The target is 50S ribosomal protein L18 from Mesangiospermae.

Target sequence: MATGTSHLLRLLLSCRKITAQVTTSTTNTIIAMASSSEQEFAKLCKAKLNRVPRRRNLWDSKIAYRVGEKLGDRLNEVGVCKVEIDVEEEVNRPVHYRKMVKPLFESVEFKGITVIGAEKLDF

Starting minibinder, the first template: QHRIRLYLEELARRFGLSQEQRNLVEYAFYQAREEEDLATFENWVRYEAQRKGFADPEEFTRLFMAQVRLLLQ

A model of the two together, with the target as the first chain:
């Protein structure tokens, strides 16, 4: 049970990308990050940019899931097994974003990382 | 656009970047043109430079972001 150090998982969203970052609460030091702007997604992003705008977002729930997998792997590499979210921030997001980011939290948990507060996101 | 490539080549030479690292930098620079939150983007650049083994990630990030800000004017 980790009672002395907390790691904060924040999602930074725009129509063009989703970025997940984990910081220490005391120093605001970045422990791990993952983003849909990484080269793994470059072909998919390029294809969407070549189309007439038919979607507001360049990422979707499948990309969010994959971003969460990357974050989980990177957290495991540094030995962090527990992260905390700002539940109020997450529940105040537009409904569309809340639905799209839920798979990210699921994939982080699938990687063995406890996401404190995620159980409160099924409003 | 030609000025952008010259700047990226100078950064690559200055930091001794491998071809893979050069490709990452070029990709990141084009992504910067569409960024709405440069502070978050800068954090990502710093994290990637550290993770990919750049020799001086803080200095690289500072110079890279200066070029981004200049060329986006």
């Amino acid at each position: 049970m980790a009672t002395g150090t907390s790691h904060l998982l924040r999602l930074l969203l725009s129509c063009r990308k989703i970025t997940a970052q984990v910081t220490t609460s005391t120093t605001n030091t970045i422990i791990a990050m993952a983003s849909s702007s990484e080269q793994e997604f470059a072909k998919l992003c390029k294809a969407k940019l070549n189309r007439v705008p038919r979607r507001r977002n360049l990422w979707d729930s499948k990309i969010a899931y994959r971003v969460g997998e990357k974050l989980g792997d990177r957290l495991n590499e540094v030995g962090v097994c527990k992260v905390e979210i700002d539940v109020e921030e997450e529940v105040n997001r537009p409904v569309h974003y809340r639905k799209m980011v839920k798979p990210l939290f699921e994939s982080v948990e699938f990687k063995g990382i406890t996401v404190i507060g995620a159980e409160k996101l099924d409003f | 656009q030609h000025r952008i490539r010259l700047y990226l080549e100078e950064l690559a030479r200055r930091f001794g970047l491998s071809q893979e690292q050069r490709n990452l930098v070029e990709y990141a620079f084009y992504q910067a043109r569409e960024e709405e939150d440069l502070a978050t983007f800068e954090n990502w650049v710093r994290y990637e430079a550290q993770r990919k083994g750049f020799a001086d990630p803080e200095e690289f990030t500072r110079l890279f972001m200066a070029q981004v800000r200049l060329l986006l004017q």

All structures and outcomes here are computed predictions, untested by experiment.

## Mutant 1: E35S

In a binder loop, E35 forms a salt bridge with target K17. Following E35S, predicted binding is reduced, and the template stays. No reliable bound arrangement emerges, but a short, neutral serine probably cannot replace the charge pairing.

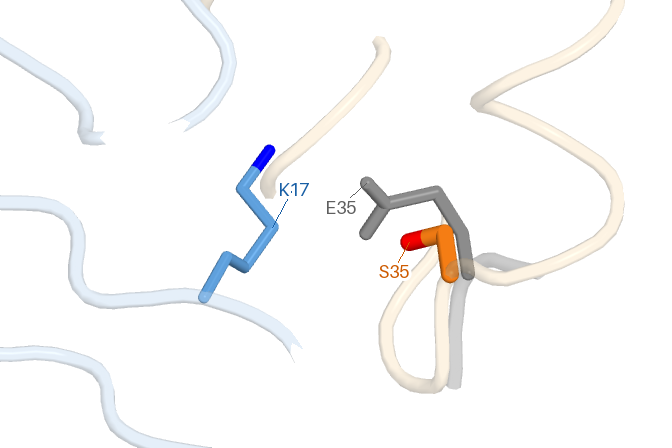
E35S overlaid on the template's pose near target K17, with the old side chain gray, the new one orange and the target blue. The close-ups each come from a single predicted structure, whose polar contacts are dashed; a bond that most other predictions lack is treated as absent in the text.

## Mutant 2: T40Y

T40, on binder helix 3, rests against target strand residues L12 and T19. The T40Y variant is predicted to bind more weakly than the template and is dropped. Its placement on the target is uncertain; a tyrosine ring may be too large for the space threonine occupies.

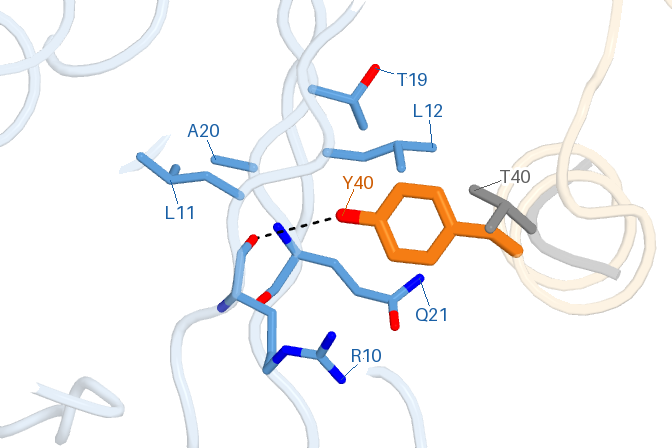
T40Y with target L12, T19 and Q21.

## Mutant 3: A28Y+E36D

A28, on binder helix 2, has no consistent partner, while loop residue E36 grazes target S14 and C15. The model's output for A28Y+E36D is improved binding, and this mutant becomes the template.

Neither new residue holds a lasting contact. Elsewhere, binder W44 gains contact with target A34, and binder E48 is no longer close to the like charge of target E38. The benefit may be indirect, and cannot be assigned to either mutation.

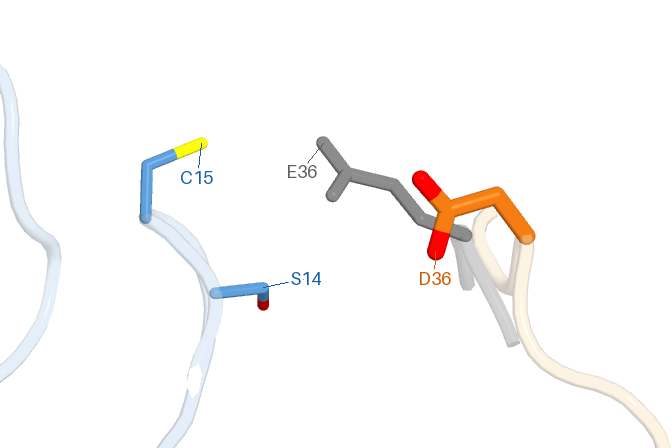
E36D with target S14 and C15.

## Mutant 4: F41V+N43H

On binder helix 3, F41 only brushes target K17, while N43 lies against target I30 and M33. Here F41V+N43H sharply lowers predicted binding, so both mutations are discarded. Without a trustworthy model of the complex, the cause remains unclear.

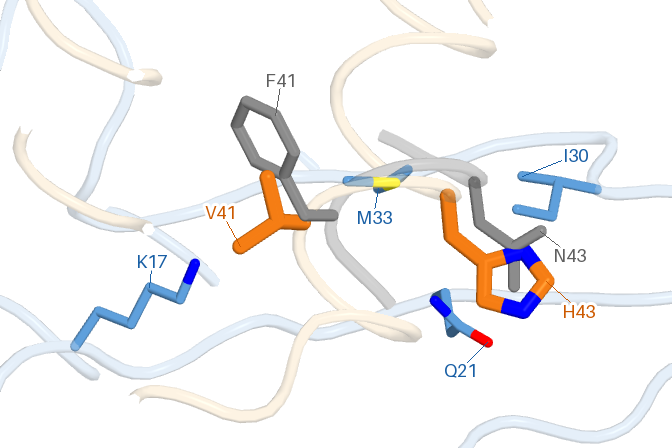
F41V+N43H with target K17, Q21, I30 and M33.

## Mutant 5: W44L

W44, on binder helix 3, covers target M33, A34, S35 and E38. Following W44L, predicted binding is greatly enhanced, and the mutation joins the template.

Leucine keeps the contacts with M33, S35 and E38. Binder Y28 now meets target E38 and hydrogen bonds to the backbone of target Q39, while binder E34 trades packing against target R16 for a hydrogen bond from its own backbone. A smaller hydrophobic side chain probably lets neighboring helix 2 settle better against the target.

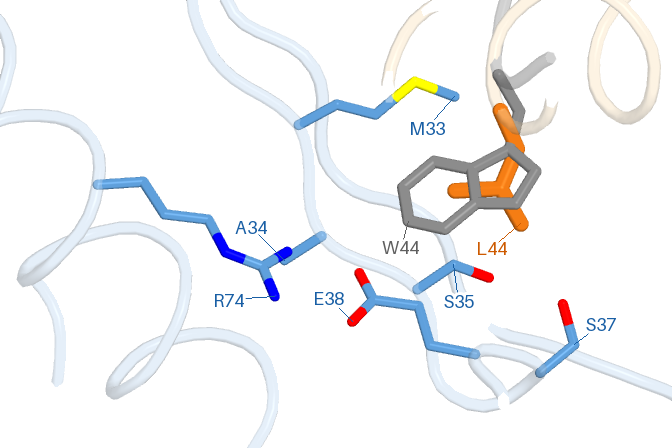
W44L with target M33, A34, S35 and E38.

## Mutant 6: E34A+F41L

Binder E34 holds target R16 through a salt bridge and a backbone hydrogen bond, and binder F41 skims target K17. The E34A+F41L variant has weaker predicted binding than the template and is set aside.

A34 scarcely reaches R16, L41 has no regular partner, and a hydrogen bond that binder D36 makes to target S14 in the template disappears. A looser hold around R16 is a plausible cause, though either mutation could be responsible.

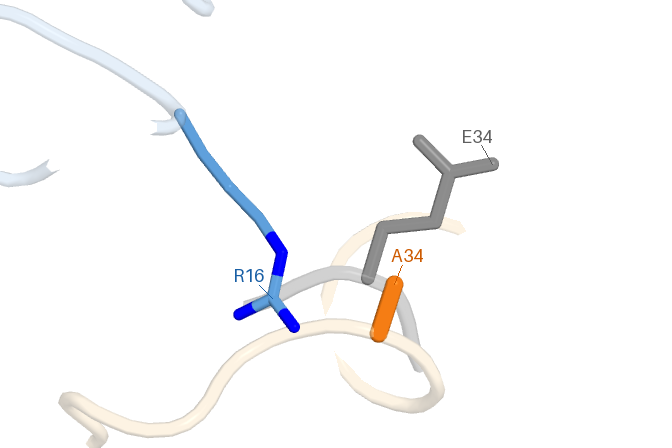
E34A with target R16.

## Mutant 7: Y27S

Y27, on binder helix 2, hydrogen bonds to the backbone of target S37 and lies across target E38, Q39 and A42. For Y27S, the model gives severely impaired binding, so tyrosine stays.

Serine only grazes Q39, and binder Y28 loses its contact with target E38. Serine also has a hydroxyl, but apparently lacks the reach and packing surface that the ring supplies.

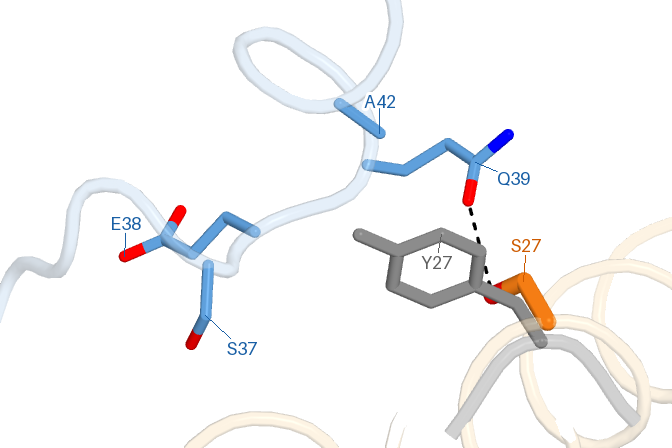
Y27S with target S37, E38, Q39 and A42.

## Mutant 8: N23K

N23, on binder helix 2, makes marginal contact with target Q39. Here N23K keeps predicted binding about steady and is not adopted.

Lysine is just as peripheral, which likely explains the tolerance. Binder E35 gains a hydrogen bond to target S37 and binder D36 meets target R16, while binder Y28 loses its bond to Q39.

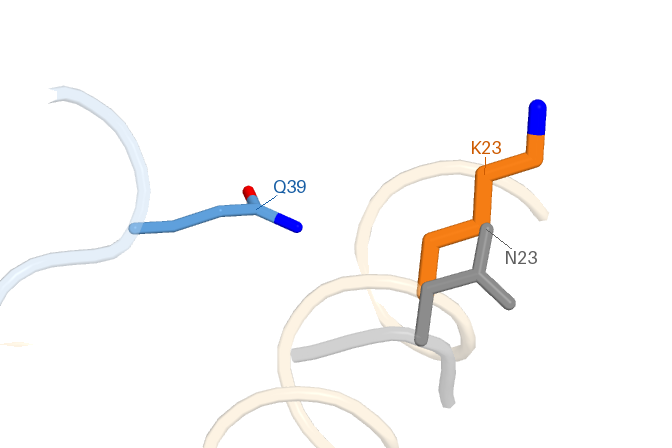
N23K with target Q39.

## Mutant 9: E34Y

E34, on binder helix 2, engages target R16 through both its charge and its backbone. Following E34Y, predicted binding is essentially unaltered, and the template is retained.

Tyrosine gives up the salt bridge but keeps the backbone hydrogen bond. Again, binder E35 gains a bond to target S37 as binder Y28 loses its bond to target Q39. The negative charge at position 34 thus seems dispensable.

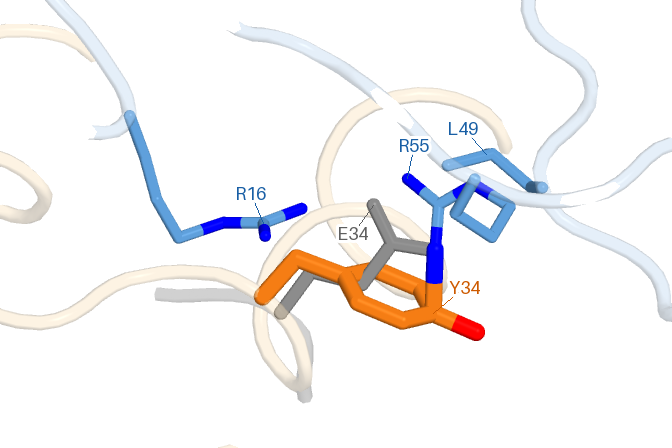
E34Y with target R16, L49 and R55.

## Mutant 10: E34Y+N43Q

Binder E34 pairs with target R16, and binder N43 sits against target I30 and M33. The E34Y+N43Q variant is predicted to bind more strongly than the template and replaces it.

Q43 preserves the packing and adds a hydrogen bond to target Q21, while Y34 keeps the backbone bond and reaches target L49. Binder E35, D36 and L44 gain contacts, and binder L24 and Y28 lose some. Since E34Y alone is neutral, glutamine's extra reach probably makes the difference, although it may depend on having Y34 alongside.

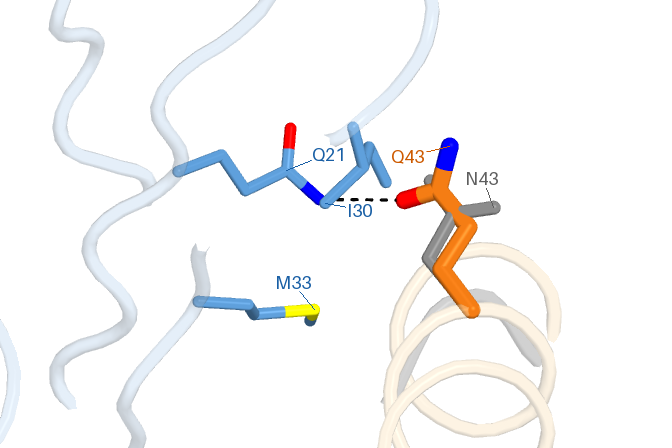
N43Q with target Q21, I30 and M33.

## Mutant 11: T40W+R51W

Binder T40 contacts target L12 and T19, and binder R51 lies against target R74 despite their shared positive charge. The computed result for T40W+R51W is badly impaired binding, and neither mutation is kept.

W40 adds contact with target Q21, W51 touches target R74 and E77, and binder E48 forms a salt bridge with R74. However, binder Y34 loses its bond to target R16, and binder L44 leaves target S37 and E38. The bulky rings may create local contacts at the expense of the overall fit.

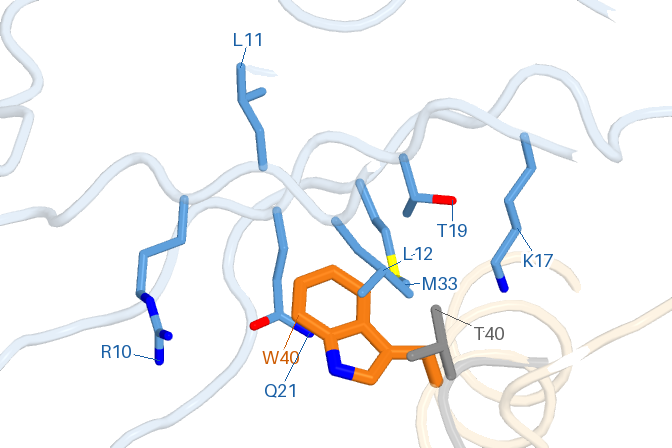
T40W with target L12, T19 and Q21.

## Mutant 12: Y27T+Y34W

Binder Y27 now bonds to the backbone of target S37 and E38 while covering E38, Q39 and A42; binder Y34 contacts target R16 and L49. Here Y27T+Y34W lowers predicted binding, leaving the template unchanged.

T27 retains only contact with Q39, and W34 keeps the bond to R16 but misses L49. New contacts from binder L24, Y28 and Q31 apparently fail to compensate. Loss of the ring at 27 is a likely cause, given Y27S, but Y34W may contribute.

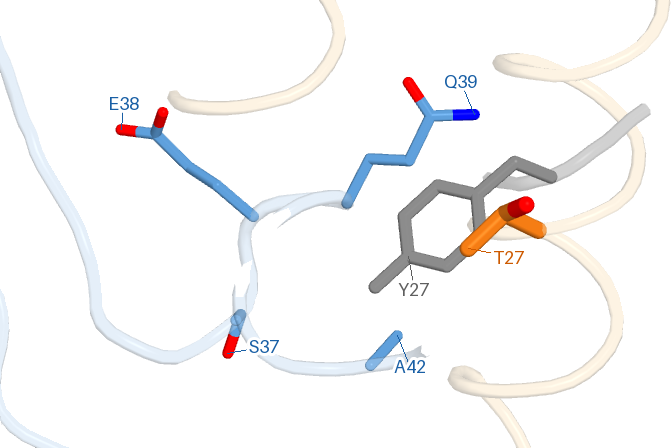
Y27T with target S37, E38, Q39 and A42.

## Mutant 13: D36E+L44W

Both mutations restore starting residues. Binder D36 bonds to target S14 and touches R16, while binder L44 nestles among target M33, S35, S37 and E38. Following D36E+L44W, predicted binding is greatly reduced, and the pair is rejected.

E36 gains a salt bridge with R16 but loses S14, and W44 misses S37. Binder E35, T40 and Q43 also lose their links to target S37, T19 and Q21, respectively. The larger side chains probably unseat their neighbors, consistent with the earlier W44L result.

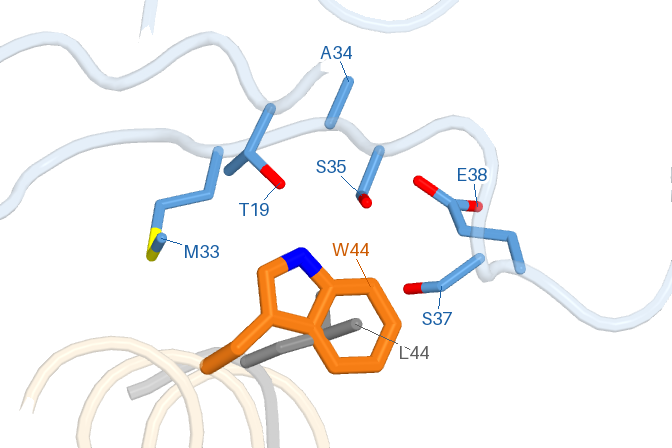
L44W with target M33, S35, S37 and E38.

## Mutant 14: Y34L+E35F

Binder Y34 contacts target R16 and L49, and binder E35 makes polar links to target K17 and S37. The Y34L+E35F variant has far weaker predicted binding than the template and goes no further.

L34 rests on R16 and F35 on K17 and S37, but the salt bridge and hydrogen bonds are gone, as is the bond from binder D36 to target S14. Nonpolar contact seems a poor substitute on this charged, polar patch.

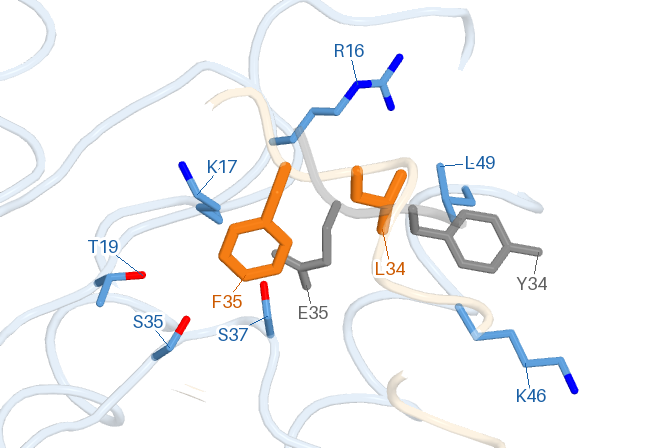
Y34L+E35F with target R16, K17, S37 and L49.

## Mutant 15: E35A+R51P

Binder E35 links target K17 and S37, and binder R51 adjoins target R74. The model's output for E35A+R51P is severely impaired binding, so the template stands.

There is no dependable bound structure to inspect. Alanine removes the charge that pairs with K17, and proline may distort binder helix 3; either could account for the loss.

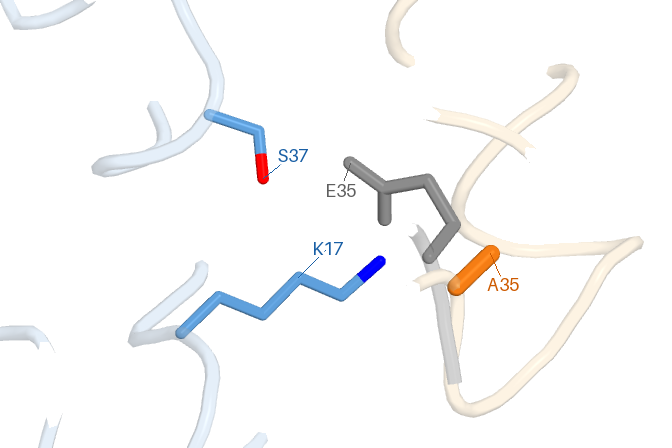
E35A with target K17 and S37.

## Mutant 16: Y28T+Q31N

On binder helix 2, Y28 now only skims target S37, E38 and Q39, and Q31 lightly touches S37. Here Y28T+Q31N steeply lowers predicted binding and is not carried forward.

Neither replacement maintains a target contact. Binder Y27 also loses its bond to S37 and its packing against E38, and binder L44 parts from S37. Residues with little direct contact may therefore matter by positioning their neighbors. Threonine and asparagine also tend to suit helices less well.

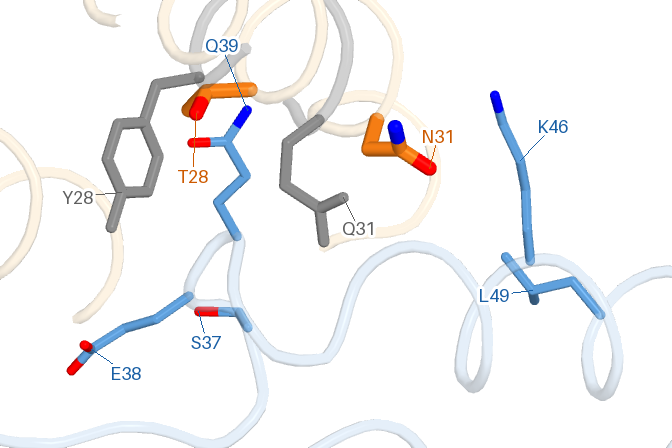
Y28T+Q31N with target S37, E38 and Q39.

## Mutant 17: D36E+Q43H

Binder D36 contacts target S14 and R16, while binder Q43 bonds to target Q21 and lies against I30 and M33. Following D36E+Q43H, predicted binding is strongly reduced, and the template is kept.

E36 still bonds to S14 but leaves R16, and H43 keeps its packing but loses Q21. Binder Y34's bond to target R16 also goes. These polar contacts probably depend on precise side-chain length and shape, though the two mutations' effects cannot be separated.

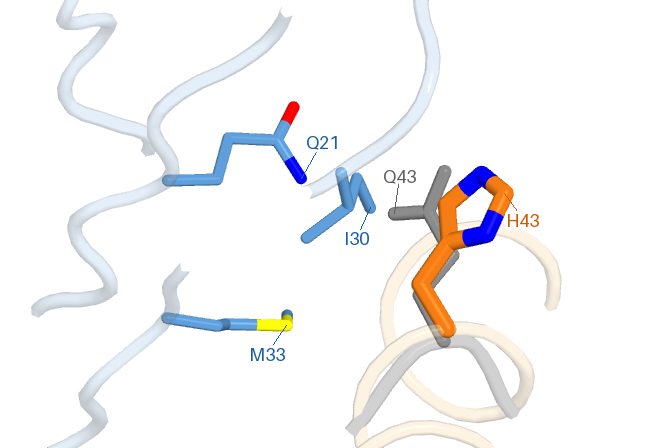
Q43H with target Q21, I30 and M33.

## Mutant 18: Y47A

Y47, on binder helix 3, spreads over target A32, M33 and R74. The Y47A variant is predicted to bind far more weakly than the template and is discarded. The model cannot place it with confidence, presumably because a methyl group cannot replace the ring's broad contact with the target strand.

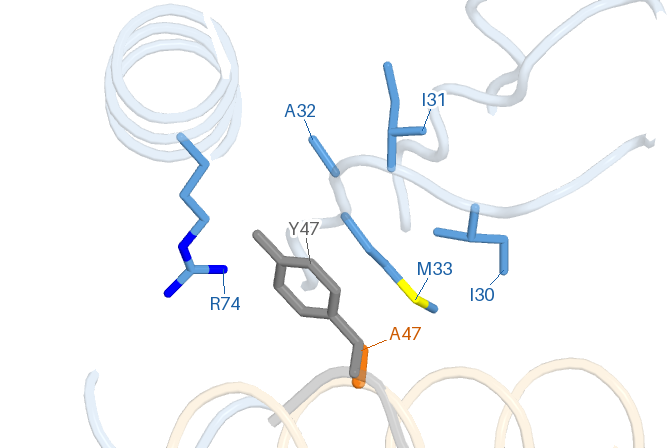
Y47A with target A32, M33 and R74.

## The final design and what the target favors

The best design is mutant 10, which carries A28Y+E34Y+E36D+N43Q+W44L. It is predicted to bind far better than the starting design, and its interface is modelled with confidence.

Final sequence: QHRIRLYLEELARRFGLSQEQRNLVEYYFYQARYEDDLATFEQLVRYEAQRKGFADPEEFTRLFMAQVRLLLQ

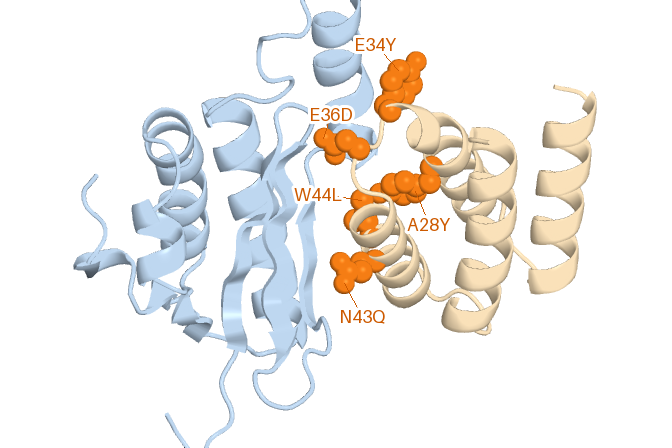
The final complex, with the target pale blue, the binder pale orange and the side chains that differ from the start as orange spheres.

The predictions favor tyrosines at binder positions 27 and 47, the first covering the target from S37 to A42 and the second lying over target A32, M33 and R74. Facing the target's strands, they prefer a compact threonine at 40, a glutamine at 43 that reaches target Q21, and leucine over tryptophan at 44.

In the binder loop, they favor glutamate at 35 for target K17 and S37, and aspartate at 36 for target S14 and R16, although position 36 is never changed alone. Binder position 34 accepts glutamate or tyrosine, both with a backbone bond to R16, and position 23 tolerates lysine. Binder Y28 and Q31 appear worth keeping together despite their faint contacts.

The predictions argue against shrinking the tyrosines at 27 and 47, placing large rings at 40 or 44, and removing the charge at 35. Like charges remain close together, binder E48 near target E38 and binder R51 near target R74, but no mutant tests either position alone, so the value of changing them is unknown.